A surface that mixes acidic, basic and greasy side chains poses a chemical problem: a binder must cover the oily parts while finding partners for the polar groups it takes away from water. Here that surface belongs to methionyl-tRNA formyltransferase from Bacillota, possibly just one domain of it, and the binder is a nanobody. Every structure and binding outcome below is a computed prediction, with no assay behind it.

Target: MNIEIEPLFTERVDFDTFSKSDLRAVKIVNCEEVPKSSKLLKFTLDDGTNDERIILSGIKEFYRPEELIGKNVIAILNLPPRNMMGMESNGMLLSFECKVDGKEIVKLSFIDDGVIPGSKLY

Starting binder: DVQLVESGGGLVQPGGSLRLSCAASGDISSIYTMGWYRQAPGKQRELVATIYSDGSTWYADSVKGRFTISRDNAKNTVYLQMNSLRPEDTAVYYCNARSGPYIDDRIDYWGQGTLVTVSS

Computed backbone of the complex, before any changes:
């Protein structure tokens, strides 16, 4: 069994650079397949504000939408918006990856149900 | 859009060496990893070696100490130096490039493959 995990860092980052990433707990309020896409799921997220946040993610092969609704995950919220399949994606859900015998294993950053949406990750 | 062209495959005797090349062109600034896979007849494609954007590498146990992956950034080319070749290394070798590292826009690019035959 061959397990590939990306090697640890070769450069250190200073705290000011790290702190520019706005990392938050978000709750998955809804998740749905994107028509005509083999890879994308559309996430409707509670980010602790009054507005719904939309993020698209290429993890369809690893999860069914129904198993994700109600879960809390970590997201970076302050990436520039991107247009994907005609929709605006505002941030990115964080995931873990490794490969086992060349097969990709991807897991979302699920967190404790007690974490309040919008809580900042330090 | 990224195009990958492999070269360097061929017929070699056991114990011999070959150097595979994979030239990348197009939108290469988006590439996070490049690597080599191989597929023997009747077998699933398997990952052989990976080189990451920071130059770090990974090797499958079956090739450690015999194969070396390297990159020439000026030529946008990745190499696989294969030494001490064995009959079980016989396969079509495929170059892979993956945009990285963000899951929401990850794209795999593949070359057409180059055949390596290790036979006496």
């Amino acid at each position: 069994m061959n397990i590939e995990i990306e090697p640890l860092f070769t450069e250190r980052v200073d705290f000011d650079t790290f702190s520019k990433s706005d990392l938050r707990a978000v709750k998955i309020v809804n998740c749905e397949e994107v028509p005509k896409s083999s890879k994308l799921l559309k996430f409707t997220l509670d980010d602790g504000t009054n507005d719904e946040r939309i993020i698209l993610s290429g993890i369809k092969e690893f999860y069914r939408p129904e198993e994700l609704i109600g879960k809390n995950v970590i997201a970076i919220l302050n990436l520039p918006p991107r247009n994907m399949m005609g929709m605006e994606s505002n941030g990115m859900l964080l995931s873990f990856e490794c490969k086992v015998d060349g097969k990709e294993i991807v897991k979302l950053s699920f967190i404790d149900d007690g974490v309040i949406p919008g809580s900042k990750l330090y | 859009d990224v195009q990958l062209v492999e070269s360097g495959g061929g017929l070699v005797q056991p114990g011999g060496s070959l150097r595979l090349s994979c030239a990348a062109s197009g939108d290469i600034s988006s590439i996070y990893t490049m690597g080599w896979y191989r597929q023997a007849p009747g077998k699933q494609r398997e990952l052989v070696a990976t080189i990451y954007s920071d130059g770090s590498t990974w090797y499958a146990d079956s090739v450690k100490g015999r194969f070396t992956i390297s990159r020439d950034n000026a030529k946008n080319t990745v190499y696989l130096q294969m030494n001490s070749l064995r009959p079980e290394d016989t396969a079509v070798y495929y170059c892979n490039a993956r945009s990285g590292p963000y899951i929401d826009d990850r794209i795999d690019y593949w070359g057409q493959g180059t055949l390596v035959t290790v036979s006496s």

Numbering runs sequentially along each chain, without an antibody scheme. Each variant is built on and compared with the incumbent, the best design so far, which stays in place unless beaten.

Problem. Does Y to A at position 102, in CDR3, make the binder hold the target more tightly or more loosely?

Solution. Far more loosely, by prediction. The binder's Y102 lies against target M92, and with alanine no reliable pose emerges. A methyl group probably cannot replace the broad ring against that nonpolar side chain.

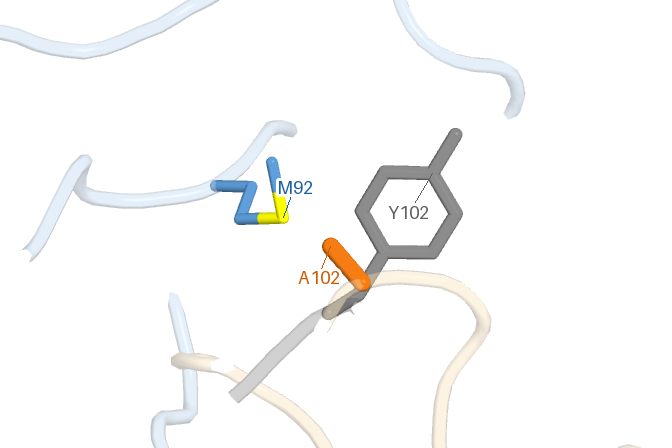
Y to A at position 102 beside target M92, with the old side chain gray, the new one orange and target residues blue. These views use one predicted model apiece and draw its polar contacts as dashes; a bond that most other predictions lack is treated as absent in the text.

Problem. Is the variant with Y to K at position 52, in CDR2, and D to N at position 104, in CDR3, predicted to be the better binder?

Solution. No, it is predicted to be far worse. Binder Y52 hydrogen-bonds to target E4 and rests on E6 and P7, while binder D104 forms a salt bridge with target R82 and touches M92. The variant gives up both a ring and a charge and has no convincing pose, so neither substitution can be singled out.

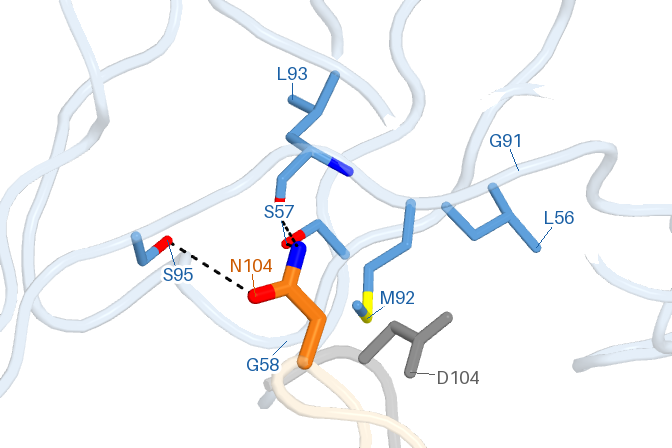
D to N at position 104, with target S57, G58 and M92.

Problem. Does D to K at position 104 enhance affinity?

Solution. No, predicted affinity is greatly diminished, and the binder cannot be placed with confidence. Lysine puts a positive charge where aspartate pairs with target R82, so repulsion is a plausible cause.

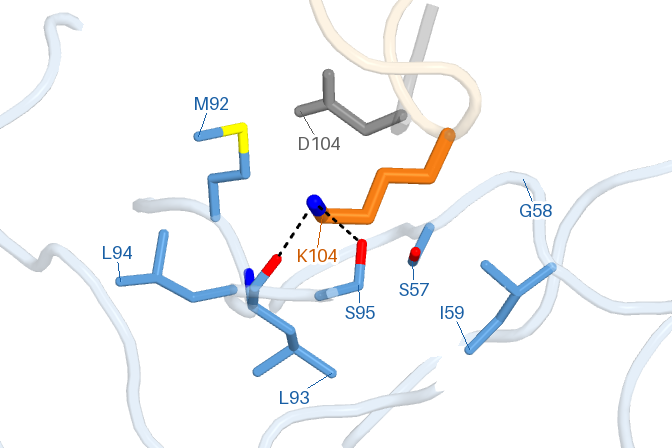
D to K at position 104, with target S57, G58, I59 and M92.

Problem. Comment on whether Y to N at position 52 with D to E at position 54, both in CDR2, favours binding.

Solution. The pair strongly disfavours predicted binding, leaving no dependable pose. Asparagine lacks the ring that covers target E6 and P7, whereas binder D54 only grazes target T10. That casts suspicion on position 52, though this variant cannot separate the two.

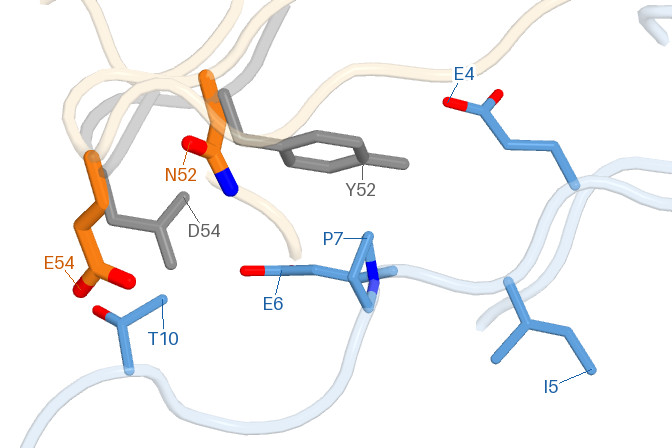
Y to N at position 52 and D to E at position 54, laid onto the earlier pose, with target E4, E6, P7 and T10.

Problem. Is the binder improved by I to S at position 103 with R to M at position 106, both in CDR3?

Solution. It appears not; modelled binding worsens sharply. In the incumbent, I103 nestles against target I59 and V106, and R106 forms salt bridges with target E97 and E104 plus a backbone hydrogen bond to K39. The variant removes a greasy side chain and a positive charge together, and either loss might explain its uncertain pose.

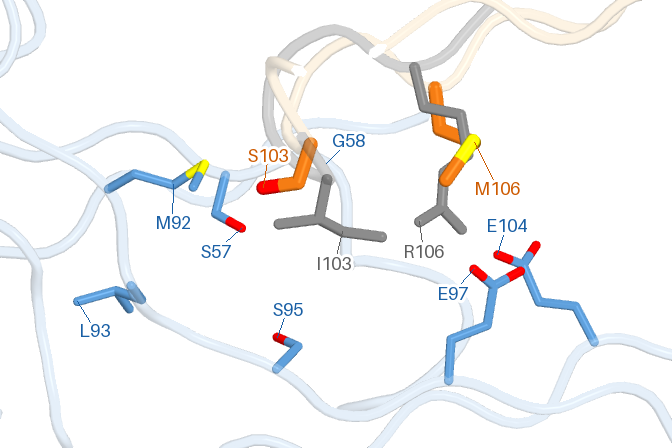
I to S at position 103 and R to M at position 106, laid onto the earlier pose, with target M92, E97 and E104.

Problem. With Y to F at position 32, in CDR1, does the variant bind less or more avidly?

Solution. About equally avidly, in the prediction. Binder Y32 touches and hydrogen-bonds to target E6, while phenylalanine, lacking the hydroxyl, keeps no lasting contact. Elsewhere, binder Y102 gains contact with target R82, and binder D105 with target M84. The bond to E6 seems dispensable, or these gains offset it. The incumbent keeps its tyrosine.

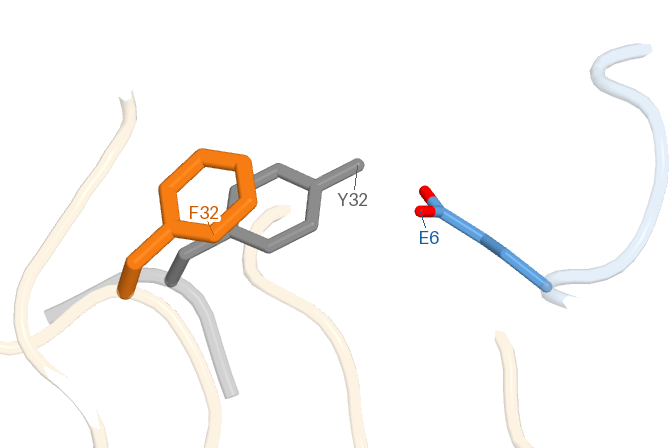
Y to F at position 32, beside target E6.

Problem. Does D to N at position 54 tighten or loosen binding?

Solution. It is predicted to tighten it, and this variant becomes the incumbent. Both side chains merely brush target T10. Farther away, binder D104 trades its salt bridge with target R82 for a hydrogen bond to S57. The local contacts do not explain the gain, but shedding a negative charge may help near the target's acidic N-terminal stretch.

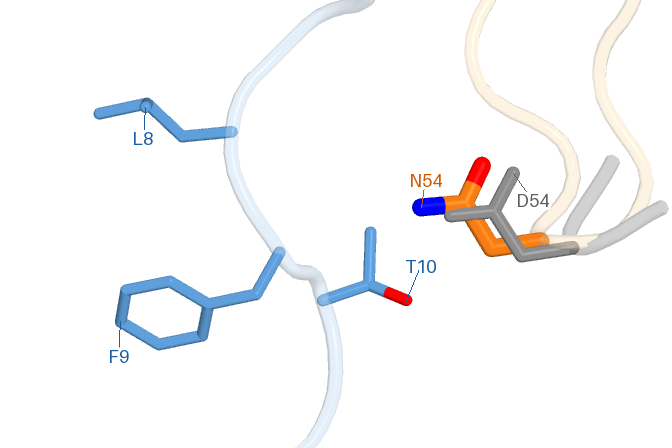
D to N at position 54, with target L8, F9 and T10.

Problem. Is the variant with W to N at position 58, in CDR2, predicted to be the better binder?

Solution. No, it is predicted to be worse. Binder W58 spreads over target N2, I3 and E4 and hydrogen-bonds to the backbone of I3. Asparagine instead touches target E4 and P7 and bonds to the backbone of I5. A replacement hydrogen bond apparently does not make up for the indole's wide surface.

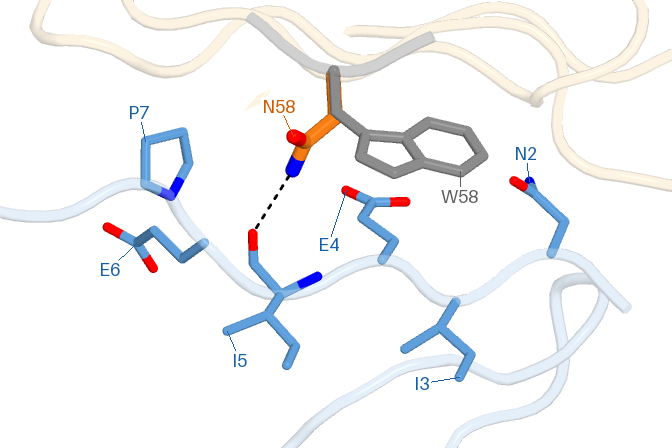
W to N at position 58, along target N2 to P7.

Problem. Does Y to L at position 52 enhance affinity?

Solution. No, computed affinity falls steeply, with no trustworthy pose. Leucine is hydrophobic, but offers neither a hydroxyl for target E4 nor a flat face for E6 and P7. This single substitution shows that the tyrosine matters in the model, though not which feature matters more.

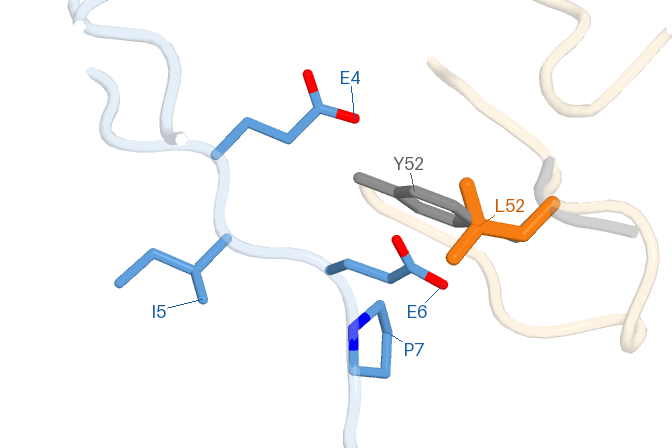
Y to L at position 52, laid onto the earlier pose, with target E4 to P7.

Problem. Comment on whether D to E at position 104 favours or disfavours binding.

Solution. It is predicted to do neither, so aspartate stays. Both acids touch target S57 and hydrogen-bond to it and to the backbone of G58, and glutamate also reaches M84. In this incumbent there seems to be room for an extra methylene.

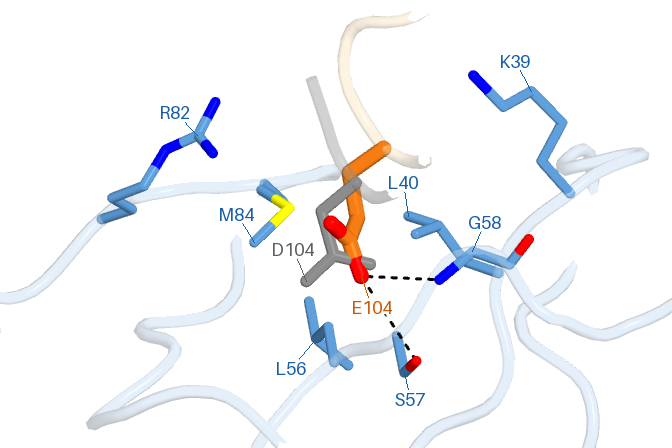
D to E at position 104, with target S57, G58, R82 and M84.

Problem. Is the binder improved by S to V at position 99 with P to F at position 101, both in CDR3?

Solution. It appears so; predicted binding improves, and both substitutions are carried forward. Neither new side chain holds a steady contact, and of the old pair only P101 skims target E97. Their neighbours change instead. Binder Y102 gains target L79 and R82, binder D104 forms a backbone-to-backbone hydrogen bond with target G58, and binder I103 leaves target G58, I59 and V106. The loop probably settles differently, but the credit cannot be divided.

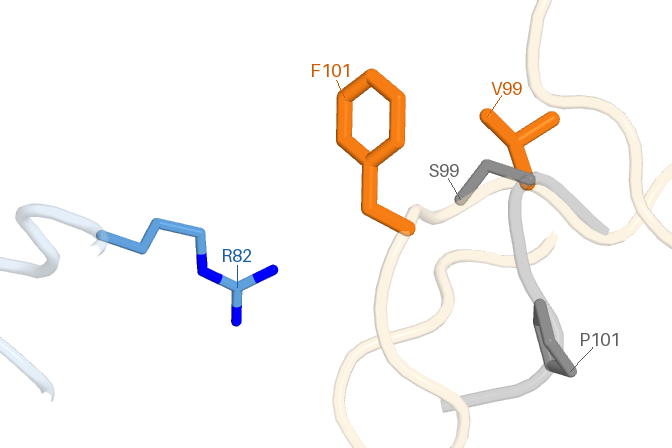
S to V at position 99 and P to F at position 101, with the old binder laid onto the new pose, and target R82.

Problem. With D to Y at position 104, does the variant bind less or more avidly?

Solution. Much less avidly, by prediction. The aspartate sits against target S57 and M92, its backbone bonded to that of G58. Tyrosine lies against target L40 and M84 instead and loses that bond. The ring is probably too bulky for the aspartate's place, and it also lacks the charge.

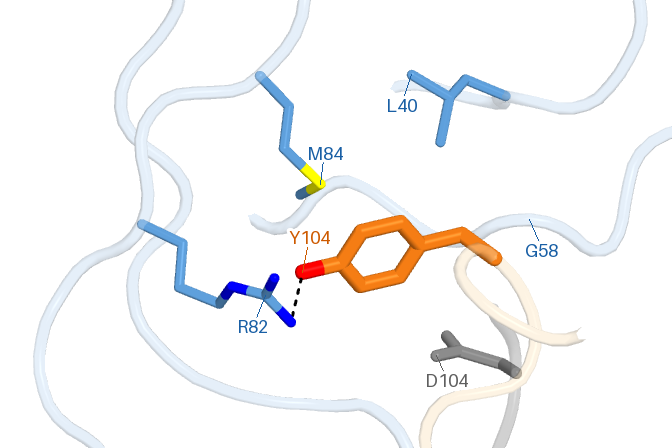
D to Y at position 104, with the old binder laid onto the new pose, and target L40, G58, R82 and M84.

Problem. Does Y to W at position 102 make binding tighter or looser?

Solution. Looser, according to the model. Tyrosine contacts target L79, R82 and M92, while tryptophan keeps only M92. Binder I103 gains target I59, F62 and V106, but binder D104 loses M92 and its backbone bond to G58. With alanine also poorer, the position seems to suit a ring of tyrosine's size.

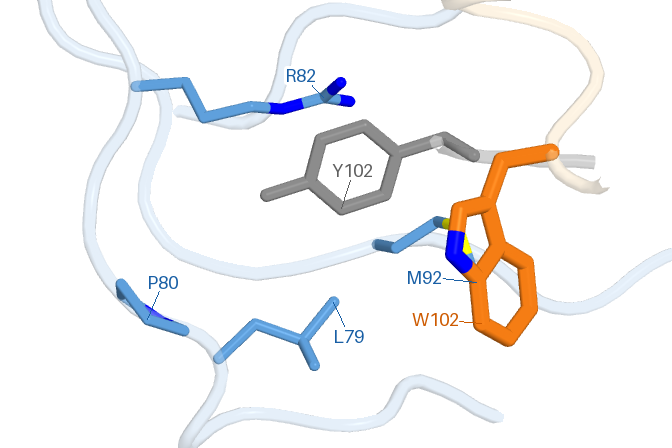
Y to W at position 102, with target L79, P80, R82 and M92.

Problem. Is the variant with I to R at position 103 predicted to be the better binder?

Solution. No, it is predicted to be worse. Isoleucine touches target M92, whereas arginine reaches target I59 and V106 and forms salt bridges with E97 and E104. Meanwhile binder D104 gains target M84 but again loses M92 and the G58 backbone bond. The new ion pairs may come at the cost of displacing the loop.

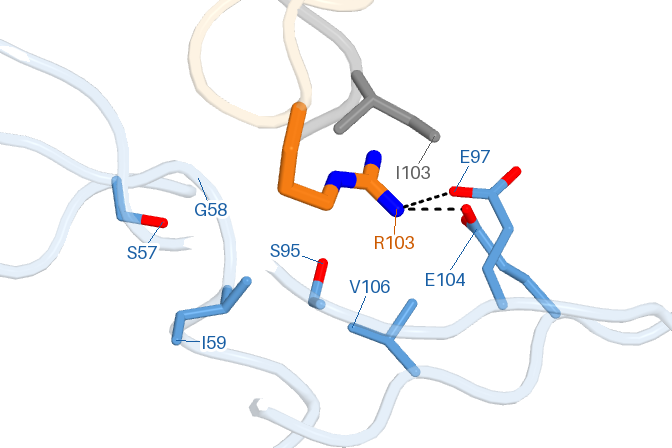
I to R at position 103, with target I59, E97, E104 and V106.

Problem. Does I to S at position 103 enhance affinity?

Solution. Yes, predicted affinity is enhanced, making this the incumbent. Serine hardly reaches target M92, where isoleucine packs. Binder Y102 also loses target L79 and M92, and binder R106 its salt bridge with target E97. These losses do not explain the gain; perhaps a small side chain lets the loop sit with less strain. The earlier collapse with serine here may therefore reflect the methionine at position 106, although the loop has since changed.

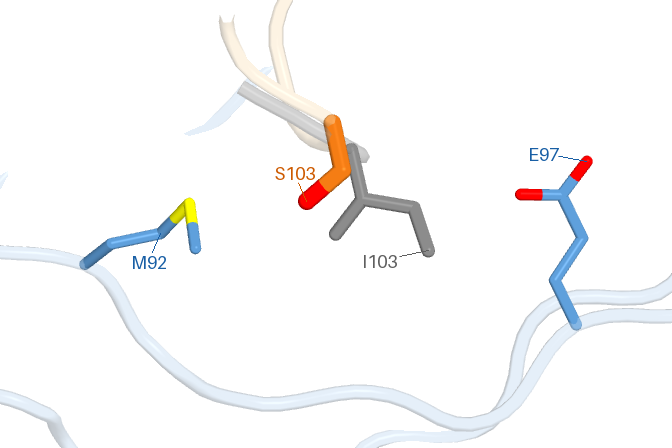
I to S at position 103, with target M92 and E97.

Problem. Comment on whether N to D at position 54 with D to E at position 104 favours binding.

Solution. Together they strongly disfavour predicted binding, and no reliable pose remains. Binder N54 only brushes target T10, while binder D104 now has the G58 backbone bond, contact with M92 and a salt bridge to R82. Restoring the acid at position 54 reverses an earlier gain, and glutamate, tolerated before, may fit the altered loop less well. Their shares are unknown.

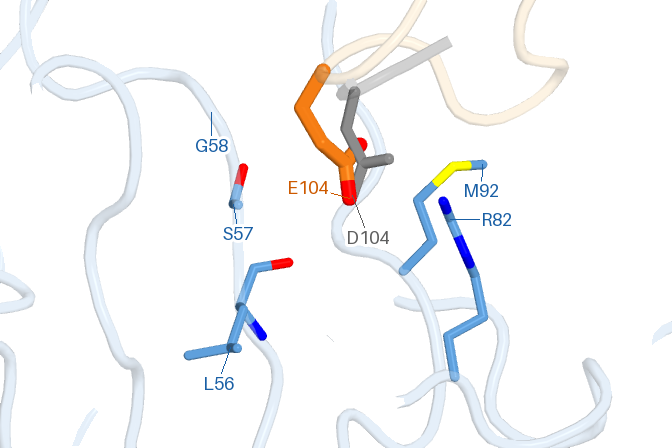
D to E at position 104, with target S57, G58, R82 and M92.

The best design overall carries D to N at position 54, S to V at position 99, P to F at position 101 and I to S at position 103. It is predicted to bind far better than the start, with moderate confidence in its interface.

Final binder: DVQLVESGGGLVQPGGSLRLSCAASGDISSIYTMGWYRQAPGKQRELVATIYSNGSTWYADSVKGRFTISRDNAKNTVYLQMNSLRPEDTAVYYCNARVGFYSDDRIDYWGQGTLVTVSS

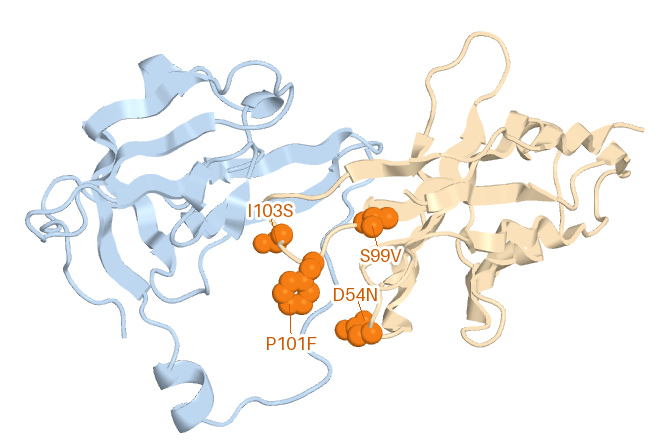
The final complex, with the target pale blue, the binder pale orange and the side chains that differ from the start as orange spheres.

Along the target's N2 to P7 stretch, the predictions favour broad aromatic side chains with hydrogen-bond donors: the binder's Y52 and W58. Binder L47, T50, S56 and D61 also contact this stretch, and binder Y37 and R98 meet target K99, E97 and E104, but none of these is tested by substitution. The hydroxyl of binder Y32 appears optional, and neutral asparagine is preferred to aspartate at position 54.

Around target G58, R82 and M92, the predictions favour a CDR3 with tyrosine at position 102, small serine at 103 and aspartate at 104, supported by valine at 99 and phenylalanine at 101 as a pair. They argue against replacing the rings at 52 and 58 with smaller side chains, against alanine or tryptophan at 102, arginine at 103, and lysine or tyrosine at 104. How this loop sits seems to matter more than how many contacts it makes.